# Side-chain changes in an antibody Fv against a DUF2267 protein

The starting design is an antibody Fv that sits across helices and neighbouring loops of its target, a DUF2267 domain-containing protein from Halobacteria. None of these binders has been made or assayed; structures and outcomes alike are predictions.

Target: MERESILDGIQRRATFDSRWEAERAVLATLRTLGEYVSEKQVDKLATRLPPQFGDALTERSGRSPRSYSVDGFVVRVAQREGHDVSTTEALVHVRATLATLADLDLQVELAEVRKQLPEEFETLFGTQGLRAE

Starting design: VH: EVQLVQSGAEVKKPGSSVKVSCKASGYTSRIYVIHWVRQAPGQGLEWIGYIIPYFGFTKYAQKFQGRVTLTSDKSTSTAYMELSSLRSEDTAVYYCARLEHYLDAIAVWGQGTTVTVSS VL: DIQMTQSPSSLSASVGDRVTITCRASEHIYDKLSWYQQKPGKVPKLLIYNADNLYEGVPSRFSGSGSGTDFTLTISSLQPEDVATYYCQHNLVFSHTFGQGTRLEIK

In silico complex, binder last:
């Protein structure tokens, strides 16, 4: 799949001041996600992504996350985005990224990822309240 | 300048419901969070929950789960809090408040709505 | 839900005193803590966000510190207009509970 299709999809679902902000949101989400998911499933998902995004997903593979809470996940994404991104913005960015990947024919891979996450993480995979453009 | 204007005071019987409105004015930001907070007479602030109106996303404090419903009407920039099965201990001033995402903190408060629950 | 415990519940101090109020979270909340001032009959007012950032228009005698579970609000030199109740609030993504409050009075 194309890098531009992912960035277009996220920009339709969330508000960004620039394409660079959208890219940082995707990279931060994927880097963080790779800490929570098995290396096997990370590798499977990464092969479906553009090289830059696949590399981001695998970068932290095999490491333990700082926190297993869904709050900690979103805080970490905001920290990795940098540029004073708030946790509210990061929550929107995470949900938009996951929804975009699902729409780009990664539903099966994401379902396997969802199974490896604590139940409270389900709130990250819902598409309710995202822009549908 | 953002302002939050709430509906007027209400007197309710135990077992009934109340719905408080909170109209936002002053700008058209896409992402903002409306919190609901109450304060019983002589007591501290108690967080009820929040809604992200643009997305319809809600979260509730555990104490209020099952009794509170937060909604919004984007066309009128109005958020609503409905609290059901009212008891005398629900007598309080109910605030809507806007969390500024760039602060991760509440910066703007509505004027408050007094809800009195009495038999 | 994360519990926020403030200490002390009330305190009296003289004009010019250094005042310290503490807030403890039952779980790690990073730097996601804000402080509010509420005067009688008024709505709360933001003082500090993200543990140590002074909100615009707040006098520089107010400061915040801490991270993780232990946080402090400091008034470097108490003024008469600082008589109020002070609240901490954690601001994690999915819950935002308040401390019970600290009532501050002038001796």
């Amino acid at each position: 799949m194309e890098r531009e299709s992912i960035l277009d999809g996220i920009q339709r679902r969330a508000t960004f001041d620039s394409r660079w902000e959208a890219e940082r949101a995707v990279l931060a989400t994927l880097r963080t996600l790779g800490e929570y998911v098995s290396e096997k499933q990370v590798d499977k998902l990464a092969t479906r992504l553009p090289p830059q995004f696949g590399d981001a997903l695998t970068e932290r593979s095999g490491r333990s996350p700082r926190s297993y809470s869904v709050d900690g996940f979103v805080v970490r994404v905001a920290q990795r985005e940098g540029h004073d991104v708030s946790t509210t913005e990061a929550l929107v960015h995470v949900r938009a990224t996951l929804a975009t990947l699902a729409d780009l024919d990664l539903q099966v891979e994401l379902a396997e990822v969802r199974k490896q996450l604590p139940e409270e993480f389900e709130t990250l995979f819902g598409t309710q309240g995202l822009r549908a453009e | 300048e953002v302002q939050l204007v709430q509906s007027g005071a209400e007197v309710k019987k135990p077992g009934s419901s109340v719905k408080v409105s909170c109209k936002a004015s002053g700008y058209t930001s896409r992402i903002y969070v409306i919190h609901w907070v109450r304060q019983a007479p002589g007591q501290g602030l108690e967080w009820i929950g929040y809604i992200i109106p643009y997305f319809g996303f809600t979260k509730y404090a555990q104490k209020f789960q099952g009794r509170v419903t937060l909604t919004s009407d984007k066309s009128t920039s109005t958020a609503y809090m409905e609290l059901s099965s009212l008891r005398s201990e629900d007598t309080a001033v109910y605030y809507c408040a806007r969390l500024e995402h760039y602060l991760d903190a509440i910066a703007v408060w509505g004027q408050g709505t007094t809800v009195t629950v009495s038999s | 839900d994360i519990q926020m415990t403030q200490s002390p519940s009330s305190l009296s101090a003289s004009v010019g005193d250094r005042v310290t109020i503490t807030c403890r979270a039952s779980e790690h909340i990073y730097d996601k803590l804000s402080w509010y001032q509420q005067k009688p009959g008024k709505v709360p007012k933001l003082l500090i966000y993200n543990a140590d950032n002074l909100y615009e228009g707040v006098p520089s005698r107010f400061s915040g510190s801490g991270s993780g579970t232990d946080f402090t609000l400091t008034i470097s030199s108490l003024q008469p207009e600082d008589v109020a109740t002070y609240y901490c609030q954690h601001n994690l993504v999915f819950s935002h509970t308040f401390g019970q409050g600290t009532r501050l009075e002038i001796k």

Binder residues carry HC (heavy chain) or LC (light chain), and unprefixed residues are the target's. Numbering is sequential along each chain.

HC Phe55 and HC Phe57 in CDR-H2 cover Leu91, Val92, Arg95 and the loop at Gly129 and Leu130. HC Asp104 hydrogen-bonds to Thr87. In CDR-L3, LC Val93 and LC Phe94 lie against Val74 and Leu91, while their backbones hydrogen-bond to Asp71. Each variant is compared with the parent, meaning the best design so far.

## HC Y102G

HC Y102G performs on a par with the parent in silico and is not kept. This CDR-H3 tyrosine has no lasting target contact, and glycine only grazes Asp84 and Glu89, so the ring appears dispensable.

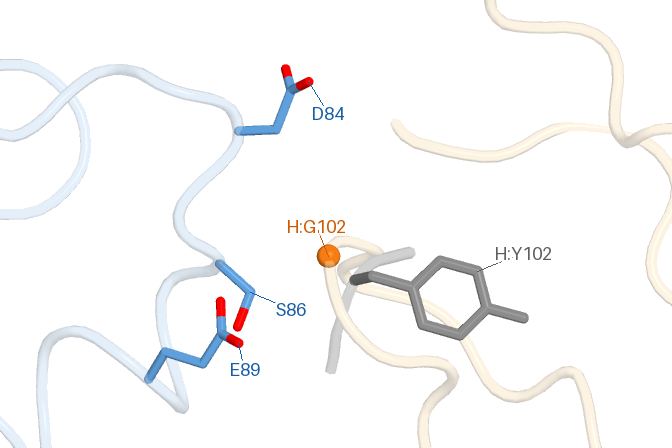
HC Y102G near Asp84, Ser86 and Glu89, with the old side chain gray, the new orange and target residues blue. Only one of the repeated predictions is pictured each time, with dashes for its possible hydrogen bonds; the discussion ignores those that don't recur across predictions.

## HC L99T

HC L99T outperforms the parent in silico and is carried forward. The CDR-H3 leucine just brushes Thr88, and threonine makes no steady contact. However, HC Asp104 gains hydrogen bonds to the side chain and backbone of Thr88. The benefit may be indirect, with a smaller residue letting the loop settle.

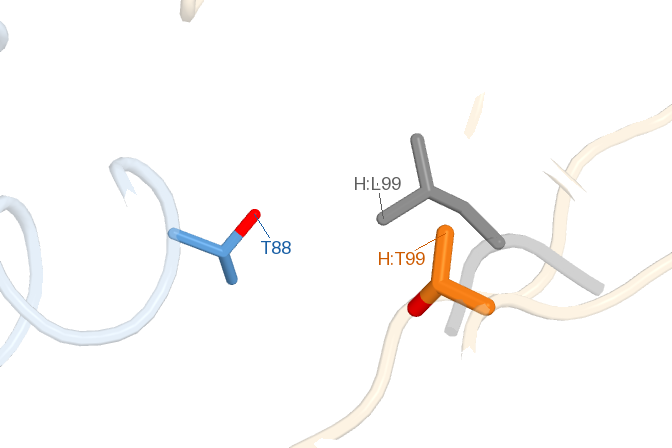
HC L99T beside target Thr88.

## HC F55Y

With HC F55Y, the predicted result is about level, so phenylalanine stays. Tyrosine keeps the Val92, Gly129 and Leu130 contacts, reaches Ala14 and Arg131, and hydrogen-bonds to the Thr15 backbone. Neighbouring aromatics also gain contacts, but HC Ile31 leaves Val92 and HC Asp104 loses its bond to the Thr88 backbone. Gains and losses may cancel.

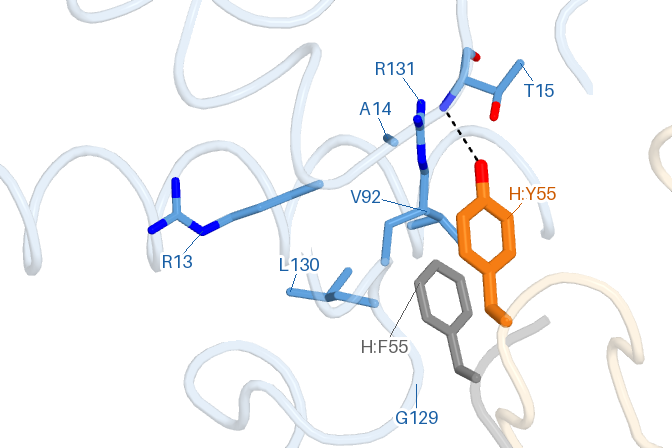
HC F55Y among Ala14, Thr15, Val92 and Gly129 to Arg131.

## HC R30K/LC K32Y

The pair HC R30K/LC K32Y underperforms in silico and is dropped. In CDR-H1, lysine gives up the arginine's salt bridge to Asp17. In CDR-L1, tyrosine keeps the Thr87 contact and adds Val75, while LC Val93 loses its backbone bond to Asp71. Either polar loss could matter, and neither change can be blamed alone.

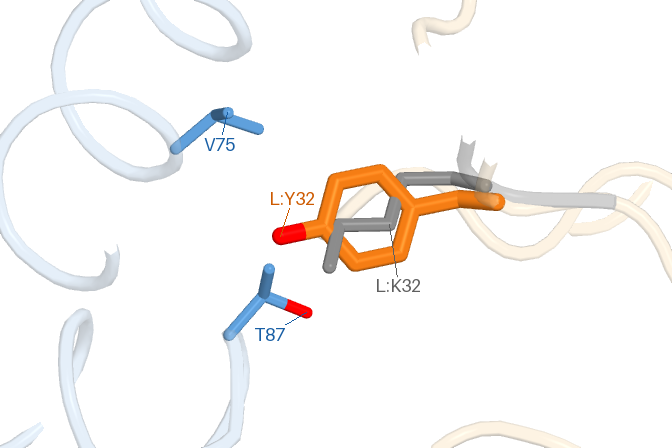
LC K32Y next to Val75 and Thr87.

## HC I52S

In silico, HC I52S underperforms the parent, which stands. The CDR-H2 isoleucine rests against Thr88, whereas serine holds no contact. The pose shifts: HC Val33 leaves Thr88, and HC Phe55 moves onto it from Gly129 and Leu130. The isoleucine's hydrophobic bulk probably helps keep the heavy chain in register.

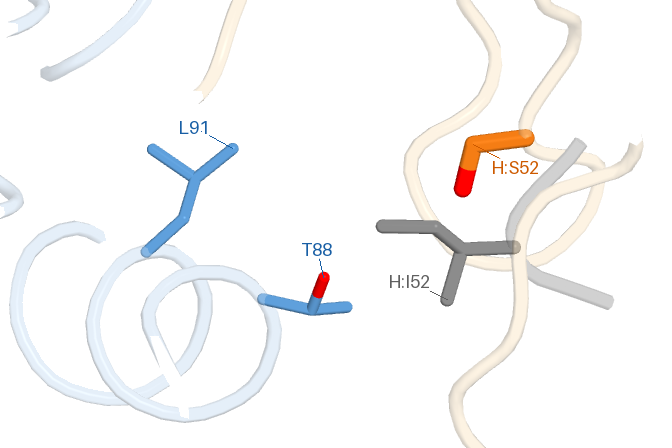
HC I52S with Thr88 and Leu91.

## HC I31Y/Y102G

Together, HC I31Y/Y102G outperform the parent in silico, and both are kept. In CDR-H1, isoleucine touches only Val92; tyrosine also reaches Thr15 and Glu89 and hydrogen-bonds to the Thr15 backbone. HC position 102 skims Asp84 and Ser86 before and after. Since the glycine alone makes little difference in the starting design, HC Tyr31 is the likely contributor, its long ring and hydroxyl spanning from helix to loop.

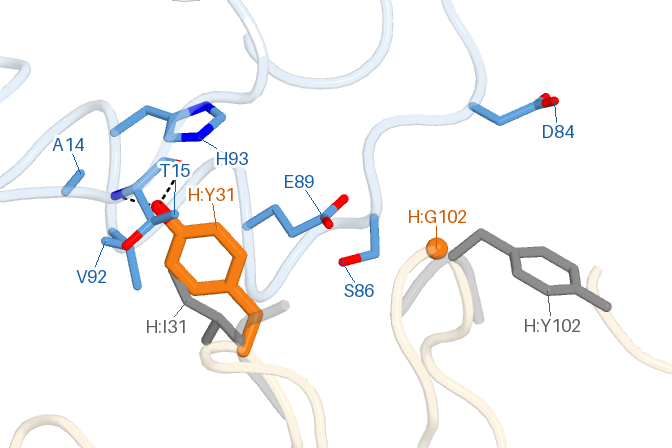
HC I31Y/Y102G with Thr15, Asp84, Ser86, Glu89 and Val92.

## LC V93P

LC V93P outperforms in silico and becomes the new parent. Proline stays against Asp71, Val74 and Thr87, though it loses Leu91 and, lacking an amide hydrogen, the backbone bond to Asp71. Elsewhere, HC Tyr50 meets Thr88, HC Lys59 bonds to Thr123 and LC Phe94 gains Val74, while HC Tyr31 eases off Thr15. Proline may stiffen CDR-L3 in a shape that suits the wider interface.

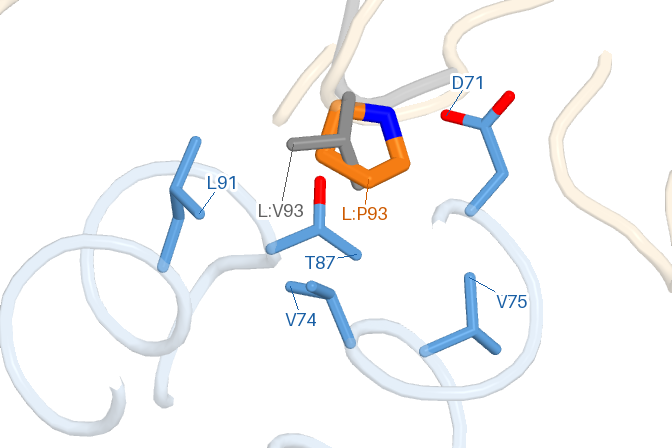
LC V93P amid Asp71, Val74, Thr87 and Leu91.

## HC K59L

HC K59L roughly matches the parent in silico and is set aside. Leucine loses the CDR-H2 lysine's hydrogen bond to Thr123 and replaces it with nothing. That bond seems to add little, perhaps because water serves both partners equally well.

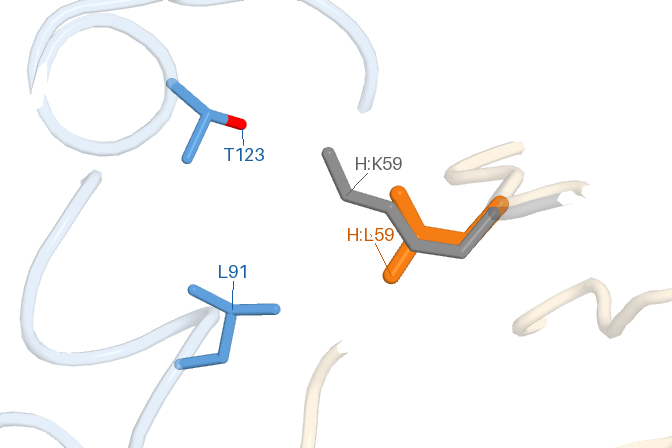
HC K59L near Leu91 and Thr123.

## LC L92T

The LC L92T variant underperforms in silico, so leucine remains. The CDR-L3 leucine leans on Asp71. Threonine does too, adding a hydrogen bond to it and a contact with Val75, while LC Pro93 reaches Leu91. These added contacts do not explain the decline.

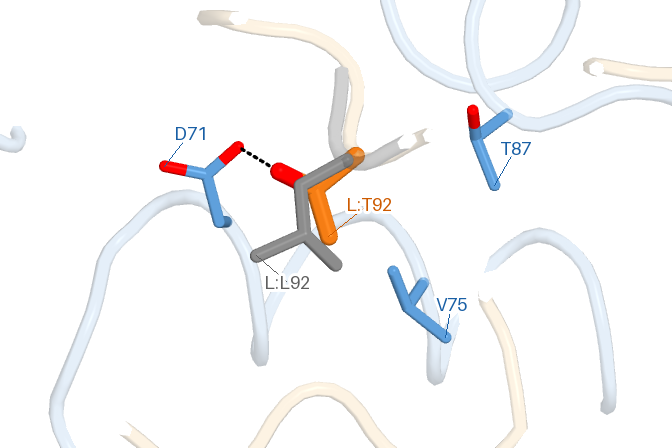
LC L92T alongside Asp71, Val75 and Thr87.

## HC R30K

On its own, HC R30K leaves the prediction essentially unchanged and is not adopted. Arginine and lysine both lie against Thr15. This casts some suspicion on LC K32Y in the earlier pair, but the present parent has no Asp17 salt bridge to lose, so the comparison is imperfect.

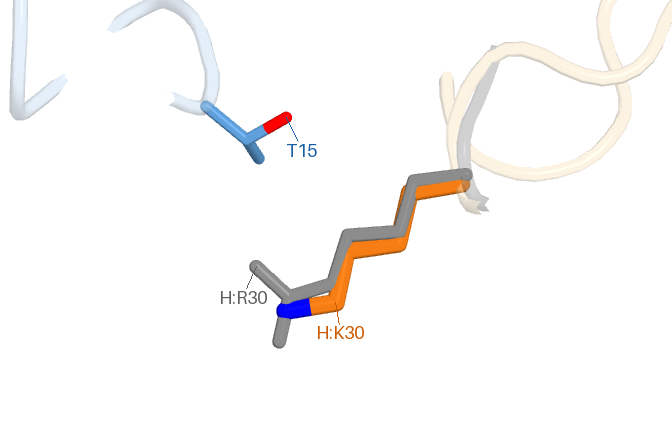
HC R30K beside Thr15.

## LC F94P

LC F94P underperforms by a wide margin in silico and is discarded. Phenylalanine nestles among Val70, Asp71, Val74, Leu91 and Thr123, with its backbone bonded to Asp71. With proline, the complex cannot be modelled reliably. A plausible cause is that proline cannot donate that hydrogen bond, and consecutive prolines may also distort the loop.

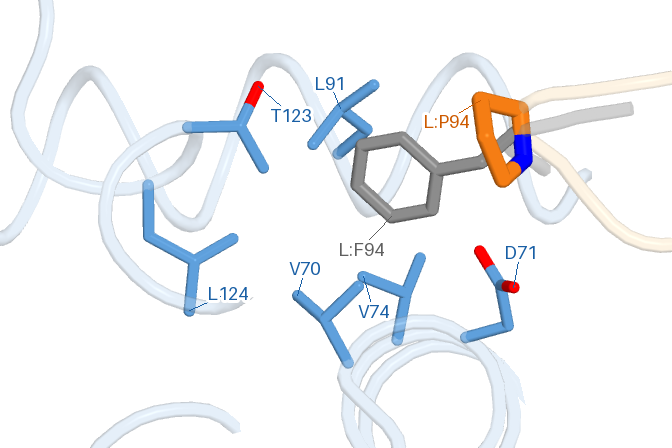
LC F94P with Val70, Asp71, Val74, Leu91 and Thr123.

## LC Y30D

LC Y30D comes out about even in silico, leaving the parent in place. The CDR-L1 tyrosine covers Gly72 and Val75; aspartate retains Val75 and forms a salt bridge with Arg66. With some repacking elsewhere, the charge pair appears to compensate for the ring.

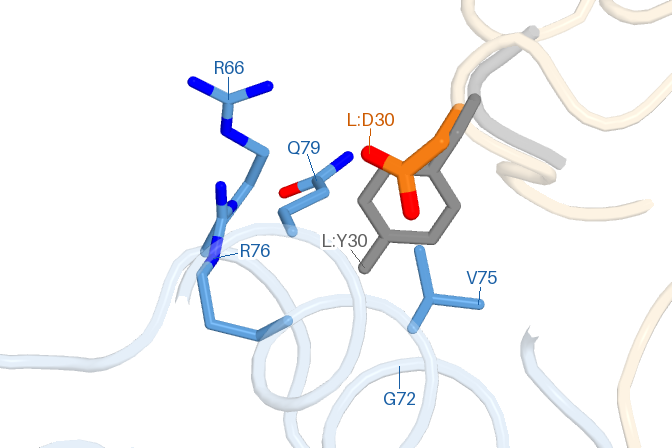
LC Y30D near Arg66, Gly72 and Val75.

## LC F94I

Little separates LC F94I from the parent in silico, and phenylalanine is retained. Isoleucine lets go of Val74, Leu91 and Thr123 but preserves the Val70 and Asp71 contacts and the backbone bond. A smaller hydrophobic side chain therefore seems sufficient.

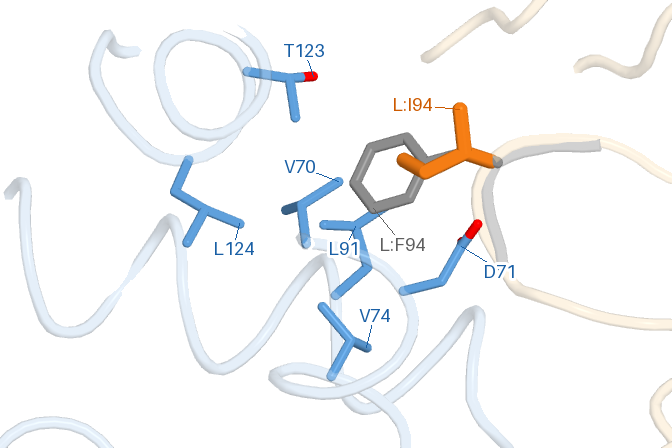
LC F94I among Val70, Asp71, Val74, Leu91 and Thr123.

## LC Y30W

LC Y30W is comparable to the parent in silico and is not taken forward. Tryptophan covers Gly72 and Val75 as tyrosine does, and extends to Ser67. With aspartate also tolerated, this looks like a permissive edge position.

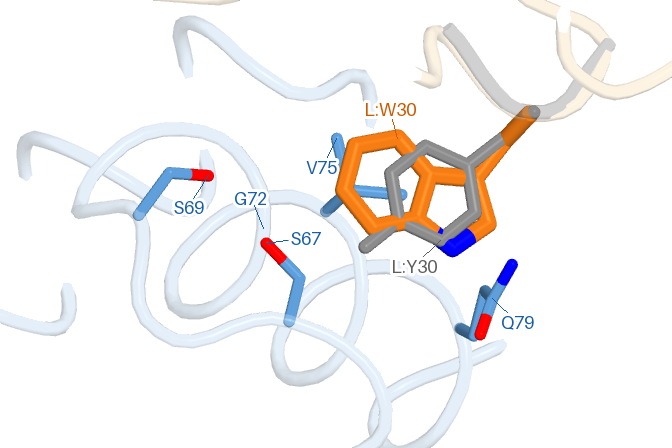
LC Y30W next to Ser67, Gly72 and Val75.

## LC F94R

With LC F94R, the design underperforms in silico, and the parent stays. Like isoleucine, arginine keeps Val70, Asp71 and the backbone bond while losing Val74, Leu91 and Thr123. It adds salt bridges to Asp71 and Glu120, but HC Tyr50 leaves Thr88 and HC Tyr54 leaves Thr15. The bridges may not repay the cost of placing a charge in a largely nonpolar patch.

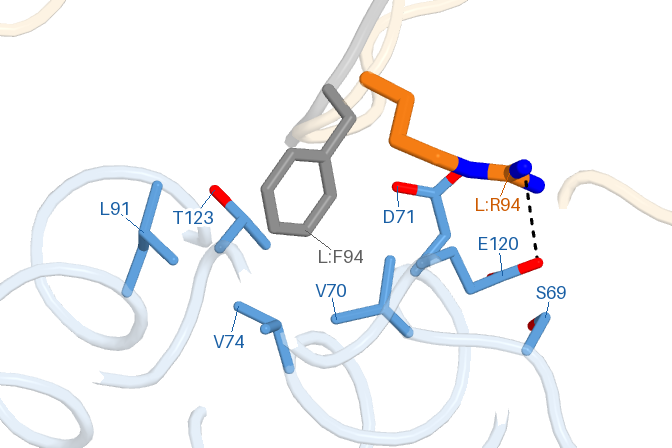
LC F94R with Val70, Asp71, Leu91 and Glu120.

## LC P93F

LC P93F heavily underperforms in silico and is rejected. Proline fits against Asp71, Val74 and Thr87, whereas phenylalanine yields no trustworthy placement of the binder. Since valine also fits here, the large ring probably exceeds the available space.

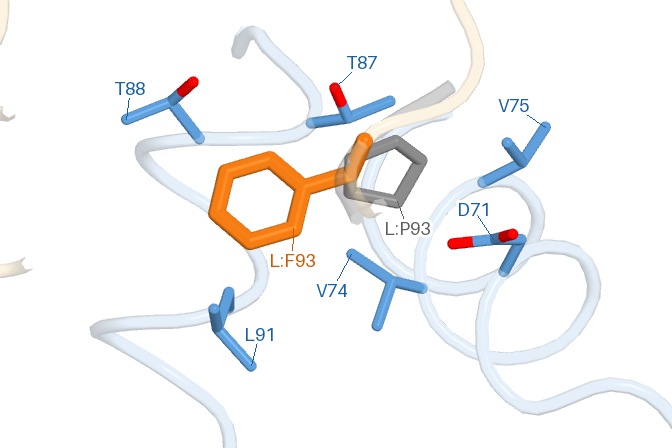
LC P93F amid Asp71, Val74, Thr87 and Leu91.

## The resulting design

The best design overall carries HC I31Y/L99T/Y102G and LC V93P. It far outperforms the starting design in silico, and its interface is predicted with confidence.

Final design: VH: EVQLVQSGAEVKKPGSSVKVSCKASGYTSRYYVIHWVRQAPGQGLEWIGYIIPYFGFTKYAQKFQGRVTLTSDKSTSTAYMELSSLRSEDTAVYYCARTEHGLDAIAVWGQGTTVTVSS VL: DIQMTQSPSSLSASVGDRVTITCRASEHIYDKLSWYQQKPGKVPKLLIYNADNLYEGVPSRFSGSGSGTDFTLTISSLQPEDVATYYCQHNLPFSHTFGQGTRLEIK

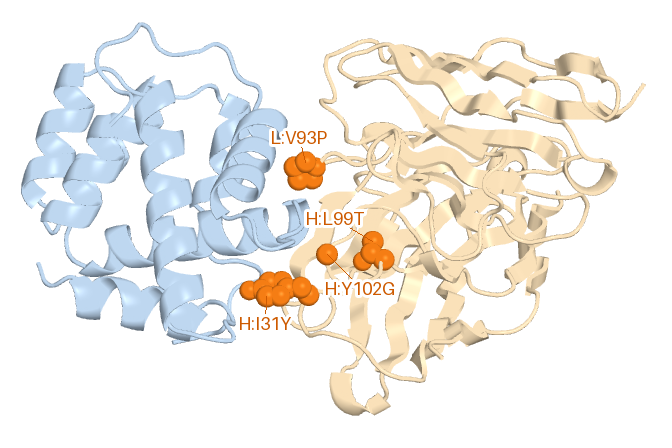
The whole final complex, with the target pale blue, the binder pale orange and side chains that differ from the start as orange spheres.

## What this target wants from a binder

Around Asp71, the predictions favor a closely fitted CDR-L3: leucine over threonine at LC 92, a compact proline at LC 93, and a hydrophobic residue at LC 94, either phenylalanine or isoleucine, whose backbone can donate a hydrogen bond.

Along the helix from Thr87 to Arg95, they favor tyrosine at HC 31 bridging to the Thr15 backbone, isoleucine at HC 52, and threonine over leucine at HC 99. HC Phe55, HC Phe57 and HC Asp104 also carry the modelled interface, although only the first is varied here, with tyrosine doing about as well.

There is more freedom at HC 30, HC 59, HC 102 and LC 30. The predictions argue against serine at HC 52, a bulky ring at LC 93, proline or arginine at LC 94, and the HC R30K/LC K32Y pair. An extra hydrogen bond or salt bridge does not by itself improve predicted binding.